Student: Which surface of the target does this minibinder cover?

Tutor: It covers an exposed strand edge and the neighbouring helix of the tol-pal system-associated acyl-CoA thioesterase from Terasakiella. All structures and outcomes here are computed, and would need experiments to confirm them.

Student: The target sequence is: MTEGRMDGETFIFPIRIYYEDTDSGEIVYYANYLKFAERARTEFLRHFNIKQSELLENDRIAFAVRRAEADYRKPAKLDDLLHVHTRLSKLGGASLEMEQVIKRDEETLVSVKVKVACIHLEGRPVPIPTAVRNVFNDMLGKKDGK

The binder starts as: GPRLVTVRRRNESGRLIEFRLAISKIDGVLHVLVEVDDPLVSVDEAADEVVDAAIAAYGESEGLRLVIEIRPS

Co-folded model of the target and the binder:
Amino acid sequence: MTEGRMDGETFIFPIRIYYEDTDSGEIVYYANYLKFAERARTEFLRHFNIKQSELLENDRIAFAVRRAEADYRKPAKLDDLLHVHTRLSKLGGASLEMEQVIKRDEETLVSVKVKVACIHLEGRPVPIPTAVRNVFNDMLGKKDGK
Amino acid sequence: GPRLVTVRRRNESGRLIEFRLAISKIDGVLHVLVEVDDPLVSVDEAADEVVDAAIAAYGESEGLRLVIEIRPS
Repeated sequence: MTEGRMDGETFIFPIRIYYEDTDSGEIVYYANYLKFAERARTEFLRHFNIKQSELLENDRIAFAVRRAEADYRKPAKLDDLLHVHTRLSKLGGASLEMEQVIKRDEETLVSVKVKVACIHLEGRPVPIPTAVRNVFNDMLGKKDGK
Repeated sequence: GPRLVTVRRRNESGRLIEFRLAISKIDGVLHVLVEVDDPLVSVDEAADEVVDAAIAAYGESEGLRLVIEIRPS
């Protein structure tokens, strides 16, 4: 449907709740919020022309979530329109952290923090490619100039 | 001690993945440590198994706080 958009440092991506997302047509199955968060992260990267399939094919690297903290406060329901708010919170040499908040209007339903590792197909951590790092540094605002 | 659960599932490519889960509750937070043999497995790929196991081990329907950590073997 609609692509996501930036609002300041936050990428906002819409998710409509379909029957398949719910447990018997009532509330959203807990695990699906992690999947919504994953979709939003993928679209966040795509918004900046970072395509995970190309990184895999051309550079033999992948981004893998190694840790997630999820706080499930309130459930979403069939037909709800949610917005996943995603921002980059930390950039390391071979890792990054993102904070994601899943909202219905102004109401926070679920918050997710992820730590993502940049790894080679053989499983070994590797540095984030320079072109990707440059995009992320621009998003964080240059601390070097301030 | 932690509750130990082993779950096997085929991924999208048909490959069998074994998830060895250690589930504990510390200060109201459910912690799931996931051990896998495949270094490319992400939390996103394990989401169903992790959530199902955590809820089965400790209930329940009220607010849930969950910490998931993947450690490739």

The first round changes the binder by A47L/L66Q/I68V. How is this variant predicted to bind?

Tutor: Binder Ala47 rests against target Leu34. Binder Leu66 and Ile68 form backbone hydrogen bonds with target Ala70 and Ala68, and Leu66 also touches target Tyr72. The variant is predicted to bind far more weakly than the parent sequence, meaning the best design so far. No reliable pose emerges, and no single mutation can be blamed.

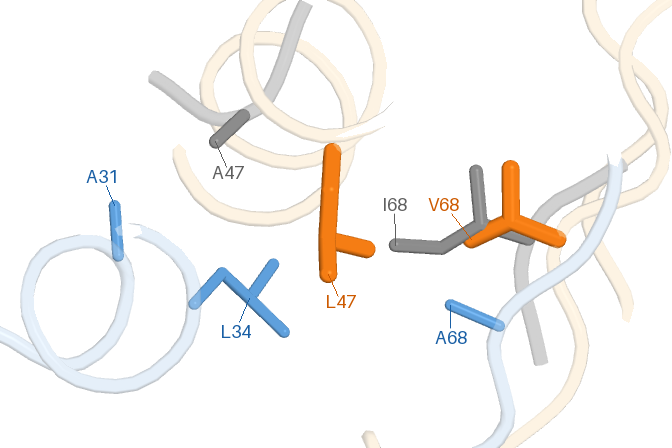
A47L and I68V overlaid on the parent pose near target Ala31, Leu34 and Ala68, with old side chains gray, new ones orange and target residues blue. Only one of the repeated predictions is pictured each time, with dashes for its possible hydrogen bonds; a bond that most other predictions lack is treated as absent in the text.

Student: Does I70M weaken the modelled interaction?

Tutor: Binder Ile70 lies against target Arg66 and pairs with its backbone. Yes, the predicted interaction weakens greatly. Methionine keeps both contacts, so they don't explain the loss. Perhaps beta-branched isoleucine holds the strand's shape better.

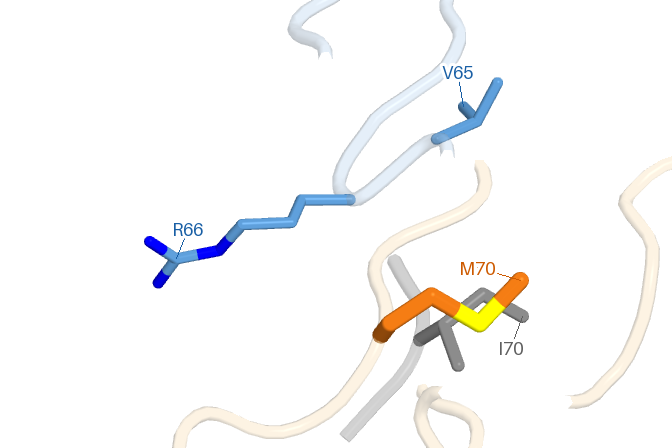
I70M beside target Val65 and Arg66.

Student: Is L40Y expected to make the binder stickier?

Tutor: Leu40, in a binder loop, nestles against target Ile119 and Leu121. No, it is predicted to be much less sticky. The variant cannot be placed with confidence; a rigid aromatic ring may fit this spot poorly.

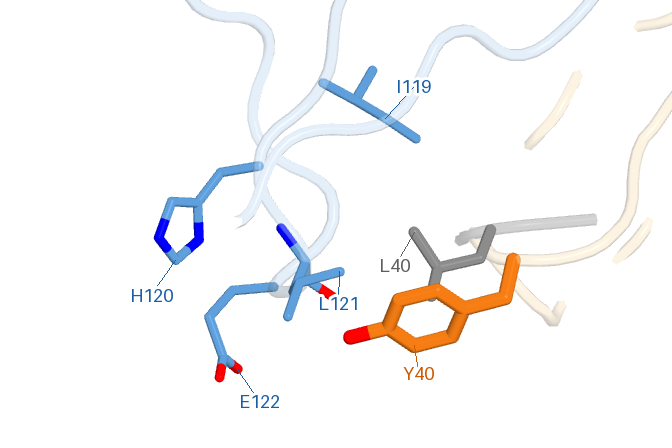
L40Y overlaid on the parent pose near target Ile119, His120, Leu121 and Glu122.

Student: Is the binder predicted to do better with L66W?

Tutor: This replaces the strand leucine that meets target Ala70 and Tyr72. No, computed binding is far worse. There is no trustworthy pose, but tryptophan may be too bulky to let the strands pair.

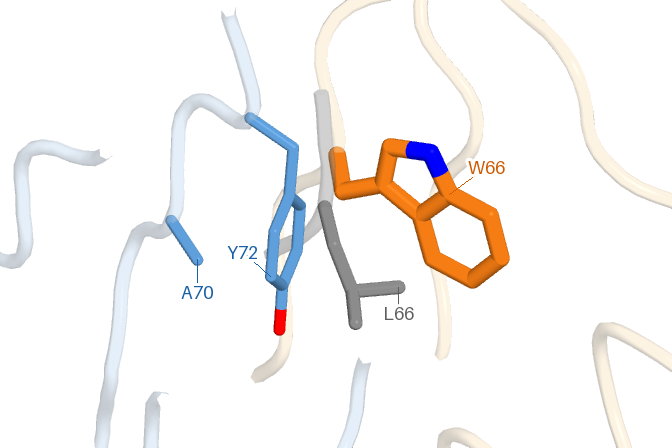
L66W overlaid on the parent pose near target Ala70 and Tyr72.

Student: Is the R65L variant modelled as a stronger or weaker binder?

Tutor: Binder Arg65 lies against target Asp71. Much weaker, by prediction. Leucine only grazes target Ala70 and Asp71, suggesting that a long, positive side chain suits this acidic neighbour better.

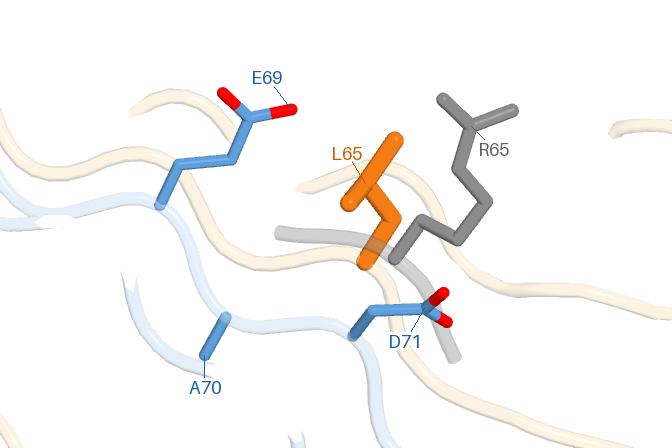
R65L beside target Glu69, Ala70 and Asp71.

Student: How does E69A compare with the parent sequence?

Tutor: The binder's Glu69 only brushes target Arg66 and Arg67. The variant is predicted to bind far more weakly, with no dependable pose. Such light contact hardly explains that, though losing a negative charge near two arginines could matter.

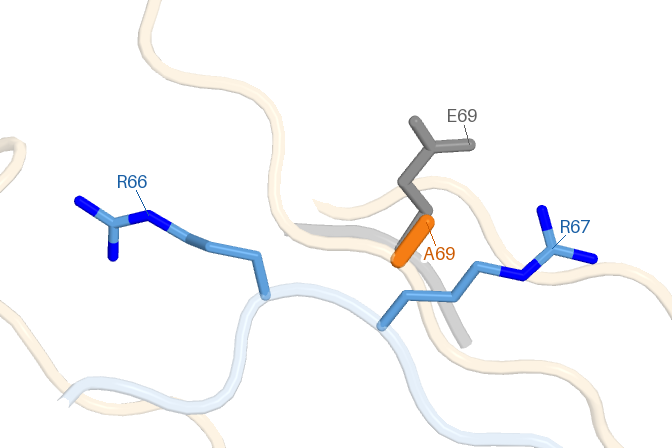
E69A overlaid on the parent pose near target Arg66 and Arg67.

Student: Does V51M weaken the predicted interaction?

Tutor: Val51, on the binder's helix, touches target Tyr30 and Ala31. No, the modelled interaction is essentially unaffected. Methionine keeps both neighbours and also reaches target Tyr72, so there seems to be spare room, with little reward for filling it.

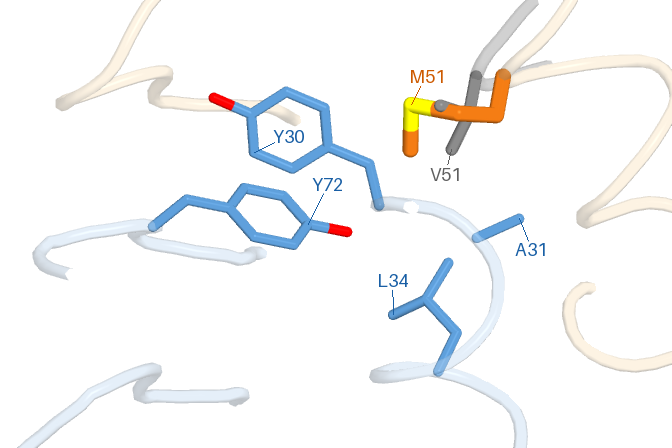
V51M among target Tyr30, Ala31, Leu34 and Tyr72.

Student: Is D44Q/V67I/P72H expected to be stickier?

Tutor: Binder Asp44 touches target Glu38 and forms a salt bridge with target Arg41, while binder Val67 and Pro72 meet target Glu69 and Arg66 respectively. No, predicted binding is about unchanged. Gln44 stays against target Glu38 and hydrogen-bonds to target Arg41 and the Leu34 backbone. Ile67 keeps its contact and His72 adds a hydrogen bond to target Arg66, but binder Val43 loses target Ala68. Gains and losses may cancel.

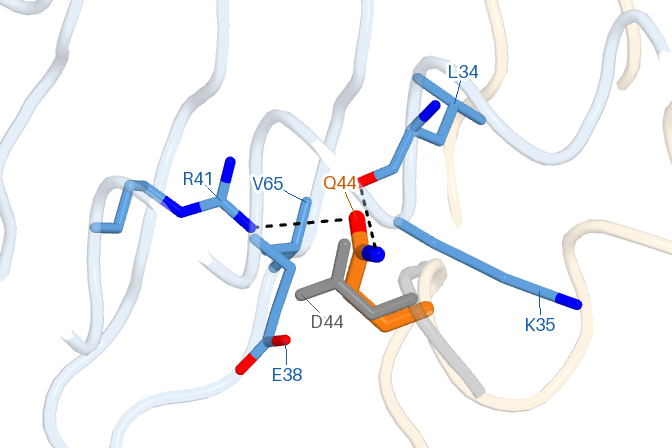
D44Q among target Leu34, Lys35, Glu38, Arg41 and Val65.

Student: Is the binder predicted to bind better with G63Y/L64I/V67L?

Tutor: Binder Gly63 skims target Tyr72, Leu64 touches target Tyr30 and Tyr72 and pairs with the latter's backbone, and Val67 meets target Glu69. No, computed binding is about the same. Ile64 preserves leucine's contacts, while Tyr63 and Leu67 reach target Arg73 and Arg67, apparently to little net effect. The starting design remains the parent sequence.

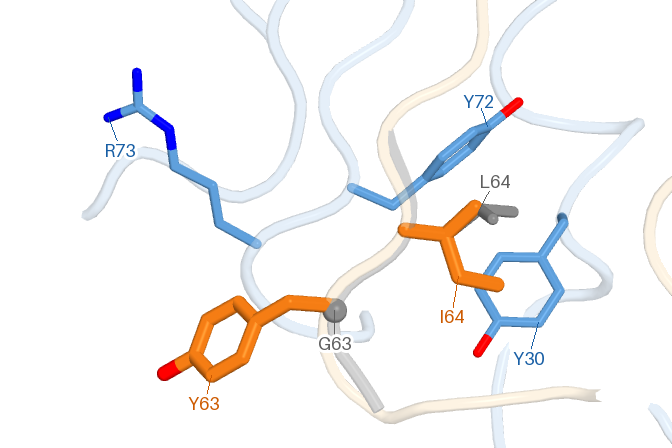
L64I and G63Y beside target Tyr30, Tyr72 and Arg73.

Student: Is V43L/L64S/L66F computed to be stronger or weaker?

Tutor: Binder Val43 pairs with the backbone of target Val65 and touches both it and Ala68; the two leucines lie against target Tyr72. Far weaker, the prediction says, with no settled pose. Serine may give up hydrophobic packing and the larger residues may crowd the strand, but these effects can't be separated.

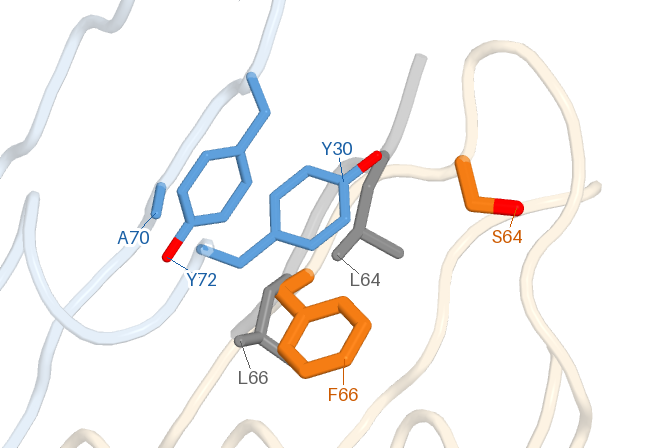
L66F and L64S overlaid on the parent pose near target Tyr30, Ala70 and Tyr72.

Student: How is L40R/D44P/E60R expected to bind compared with the parent sequence?

Tutor: Binder Leu40 contacts target Ile119 and Leu121, Asp44 contacts target Glu38 and Arg41, and Glu60 just reaches target Tyr30. The variant is predicted to bind more tightly, and becomes the parent sequence. Arg40 keeps only target Leu121, Pro44 sits against target Glu38 and Val65 without the salt bridge, and Arg60 remains peripheral. Proline may steady the start of the helix, and removing an acid beside target Glu38 may ease repulsion, but no mutation earns the credit alone.

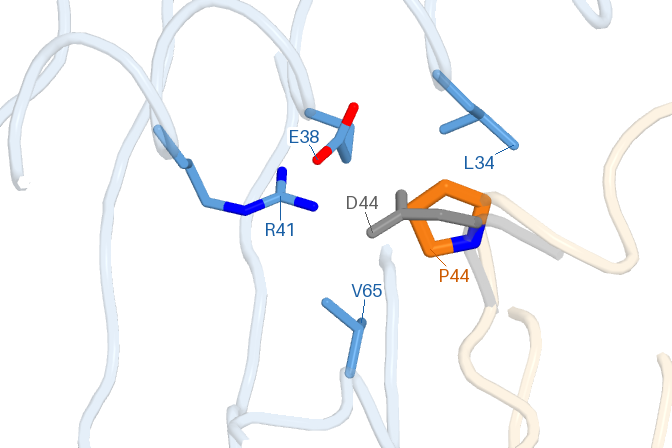
D44P among target Leu34, Glu38, Arg41 and Val65.

Student: Does adding E62D weaken the computed interaction?

Tutor: Binder Glu62 is a loop residue with no lasting target contact. No, the predicted interaction is essentially unaffected. Aspartate makes none either and keeps the charge, which probably explains it. The mutation is not kept.

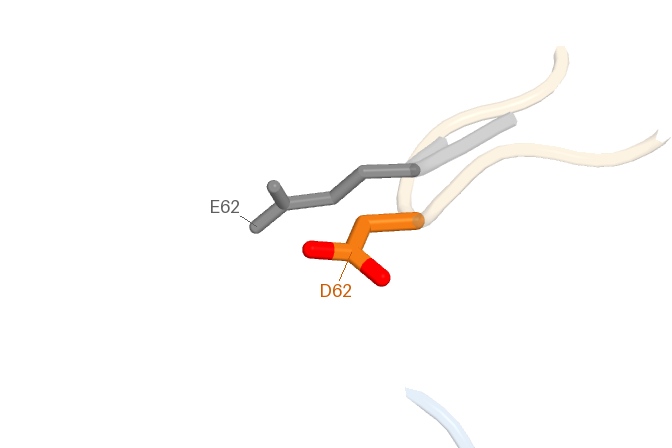
E62D, with no target residue near enough to draw.

Student: Is I55F predicted to make the binder stickier?

Tutor: Ile55, on the binder's helix, leans on target Tyr30. Yes, it is expected to be stickier, and the mutation joins the parent sequence. Phe55 meets the same tyrosine, plausibly with favorable packing between the rings. Elsewhere, binder Ala47 gains target Ala31, and the backbone of binder Ser61 hydrogen-bonds to target Tyr30, while binder Val51 loses touch with that tyrosine.

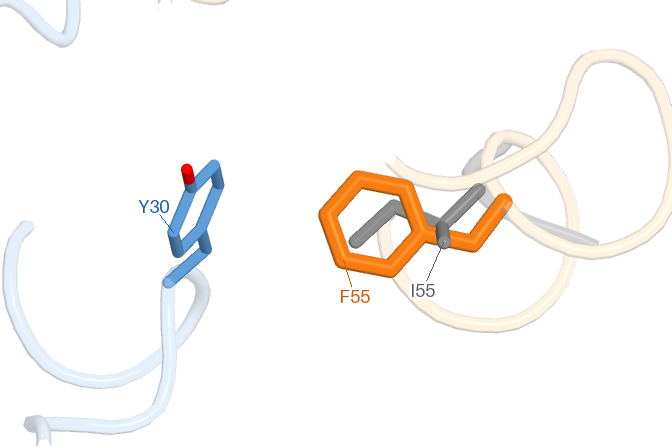
I55F beside target Tyr30.

Student: Is the binder expected to do better with V51I/L66I/I70M?

Tutor: Binder Val51 now touches target Ala31, while Leu66 and Ile70 pair with target Ala70 and Arg66. No, predicted binding is far worse. The strand pairing survives, Ile51 shifts to target Tyr30, and binder Pro72 loses target Arg66. I70M is the natural suspect, since it fares badly alone.

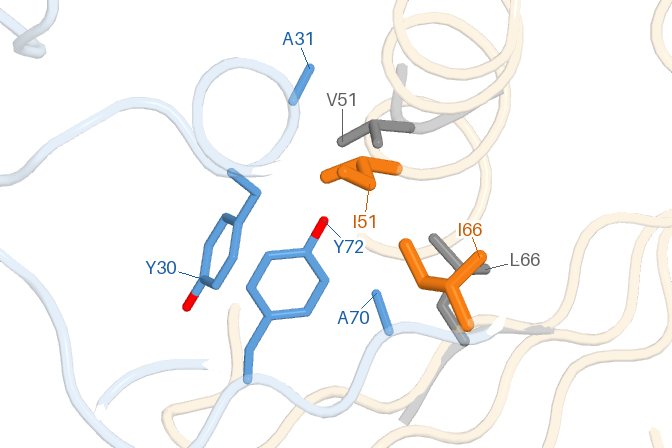
L66I and V51I near target Tyr30, Ala31, Ala70 and Tyr72.

Student: Is V43L/P44H/A47W predicted to be a stronger or weaker binder?

Tutor: Binder Val43 touches target Val65, Arg67 and Ala68; Pro44 touches target Glu38 and Val65; and Ala47 faces target Ala31 and Leu34. Weaker, as modelled. Trp47 spreads across target Leu34, Lys35, Val65 and Ala68, and Leu43 trades target Ala68 for Arg66. His44 makes no stable contact, and binder Ser61 loses its hydrogen bond. Despite some new contacts elsewhere, the added bulk may shift the helix unfavorably.

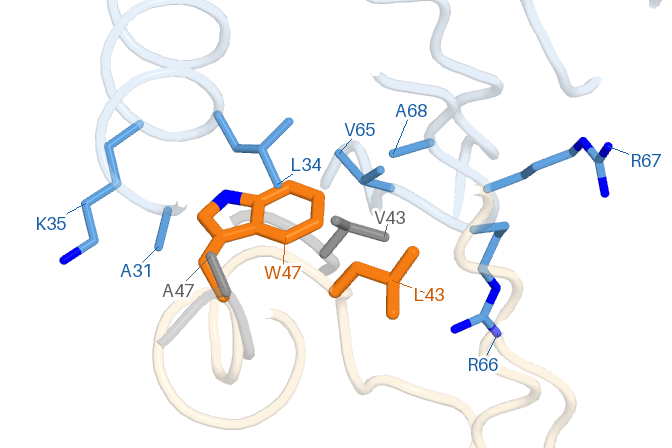
V43L and A47W among target Ala31, Leu34, Lys35 and Val65 through Ala68.

Student: How does V51I/G63P/L66I compare?

Tutor: Binder Val51 meets target Ala31, Gly63 skims target Tyr72, and Leu66 contacts target Ala70 and Tyr72. The variant is predicted to bind much as the parent sequence does, and is not kept. Ile51 adds target Tyr30, Ile66 adds packing against target Ala70, and Pro63 hardly engages. Binder Glu62 replaces Ser61 in hydrogen-bonding to target Tyr30. Both isoleucines seem tolerable here, which strengthens the case against I70M in the earlier combination.

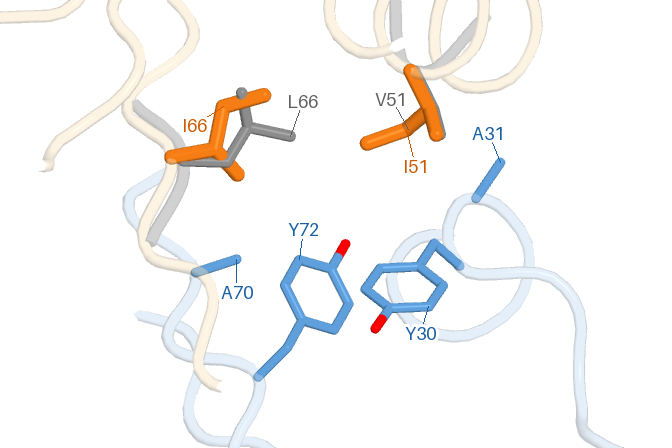
L66I and V51I beside target Tyr30, Ala31, Ala70 and Tyr72.

Student: Does P39A/A47L/R65V weaken the modelled interaction?

Tutor: Binder Pro39 touches target Gly123 and hydrogen-bonds through its backbone to target Arg66. Ala47 faces target Ala31 and Leu34, and Arg65 meets target Asp71. Yes, the computed interaction weakens sharply. Leu47 keeps alanine's neighbours, but Ala39 and Val65 scarcely reach the target, and binder Arg40, Val41 and Ser42 each lose a contact. The loop may loosen, although replacing Arg65 is already costly in R65L and could be enough here.

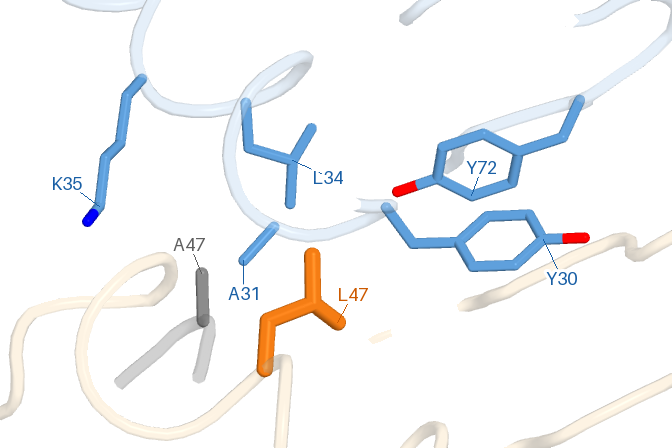
A47L among target Tyr30, Ala31, Leu34, Lys35 and Tyr72.

Student: Which design comes out best overall?

Tutor: The one carrying L40R/D44P/I55F/E60R, which is predicted to bind far better than the start and has a confidently modelled interface. Its sequence is: GPRLVTVRRRNESGRLIEFRLAISKIDGVLHVLVEVDDPRVSVPEAADEVVDAAFAAYGRSEGLRLVIEIRPS

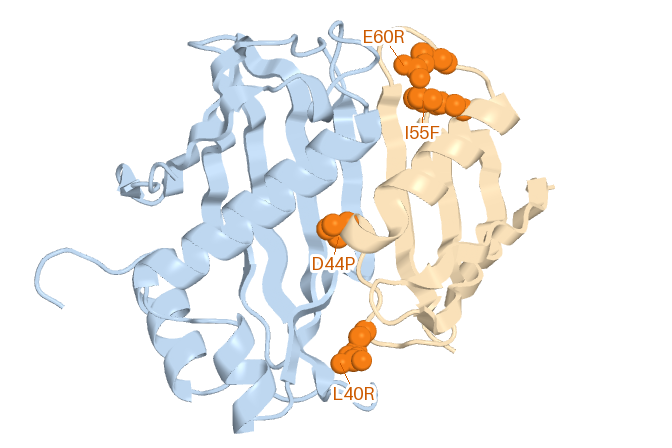
The whole final complex, with the target pale blue, the binder pale orange and side chains that differ from the start as orange spheres.

Student: What does this target want from a binder?

Tutor: The predictions favor a strand whose Leu64, Leu66, Ile68 and Ile70 pair with the backbone of target Tyr72, Ala70, Ala68 and Arg66. They also favor complementary charges: binder Arg65 beside target Asp71, and binder Glu69 and Asp48, which form salt bridges with target Arg67 and Lys35 in the final model.

On the binder's helix, they favor compact residues at 43 and 47 and an aromatic ring at 55 against target Tyr30. Binder Pro44, Arg40 and Arg60 are supported as a set, and the stretch from Pro39 to Val43 supplies hydrogen bonds to target Val65 and Arg66.

They argue against tyrosine at binder position 40, tryptophan at 66, methionine at 70, and stripping the charge from 65 or 69. Larger residues at 47 look risky too, though they appear only in combinations. Extra contacts alone often bring no predicted gain.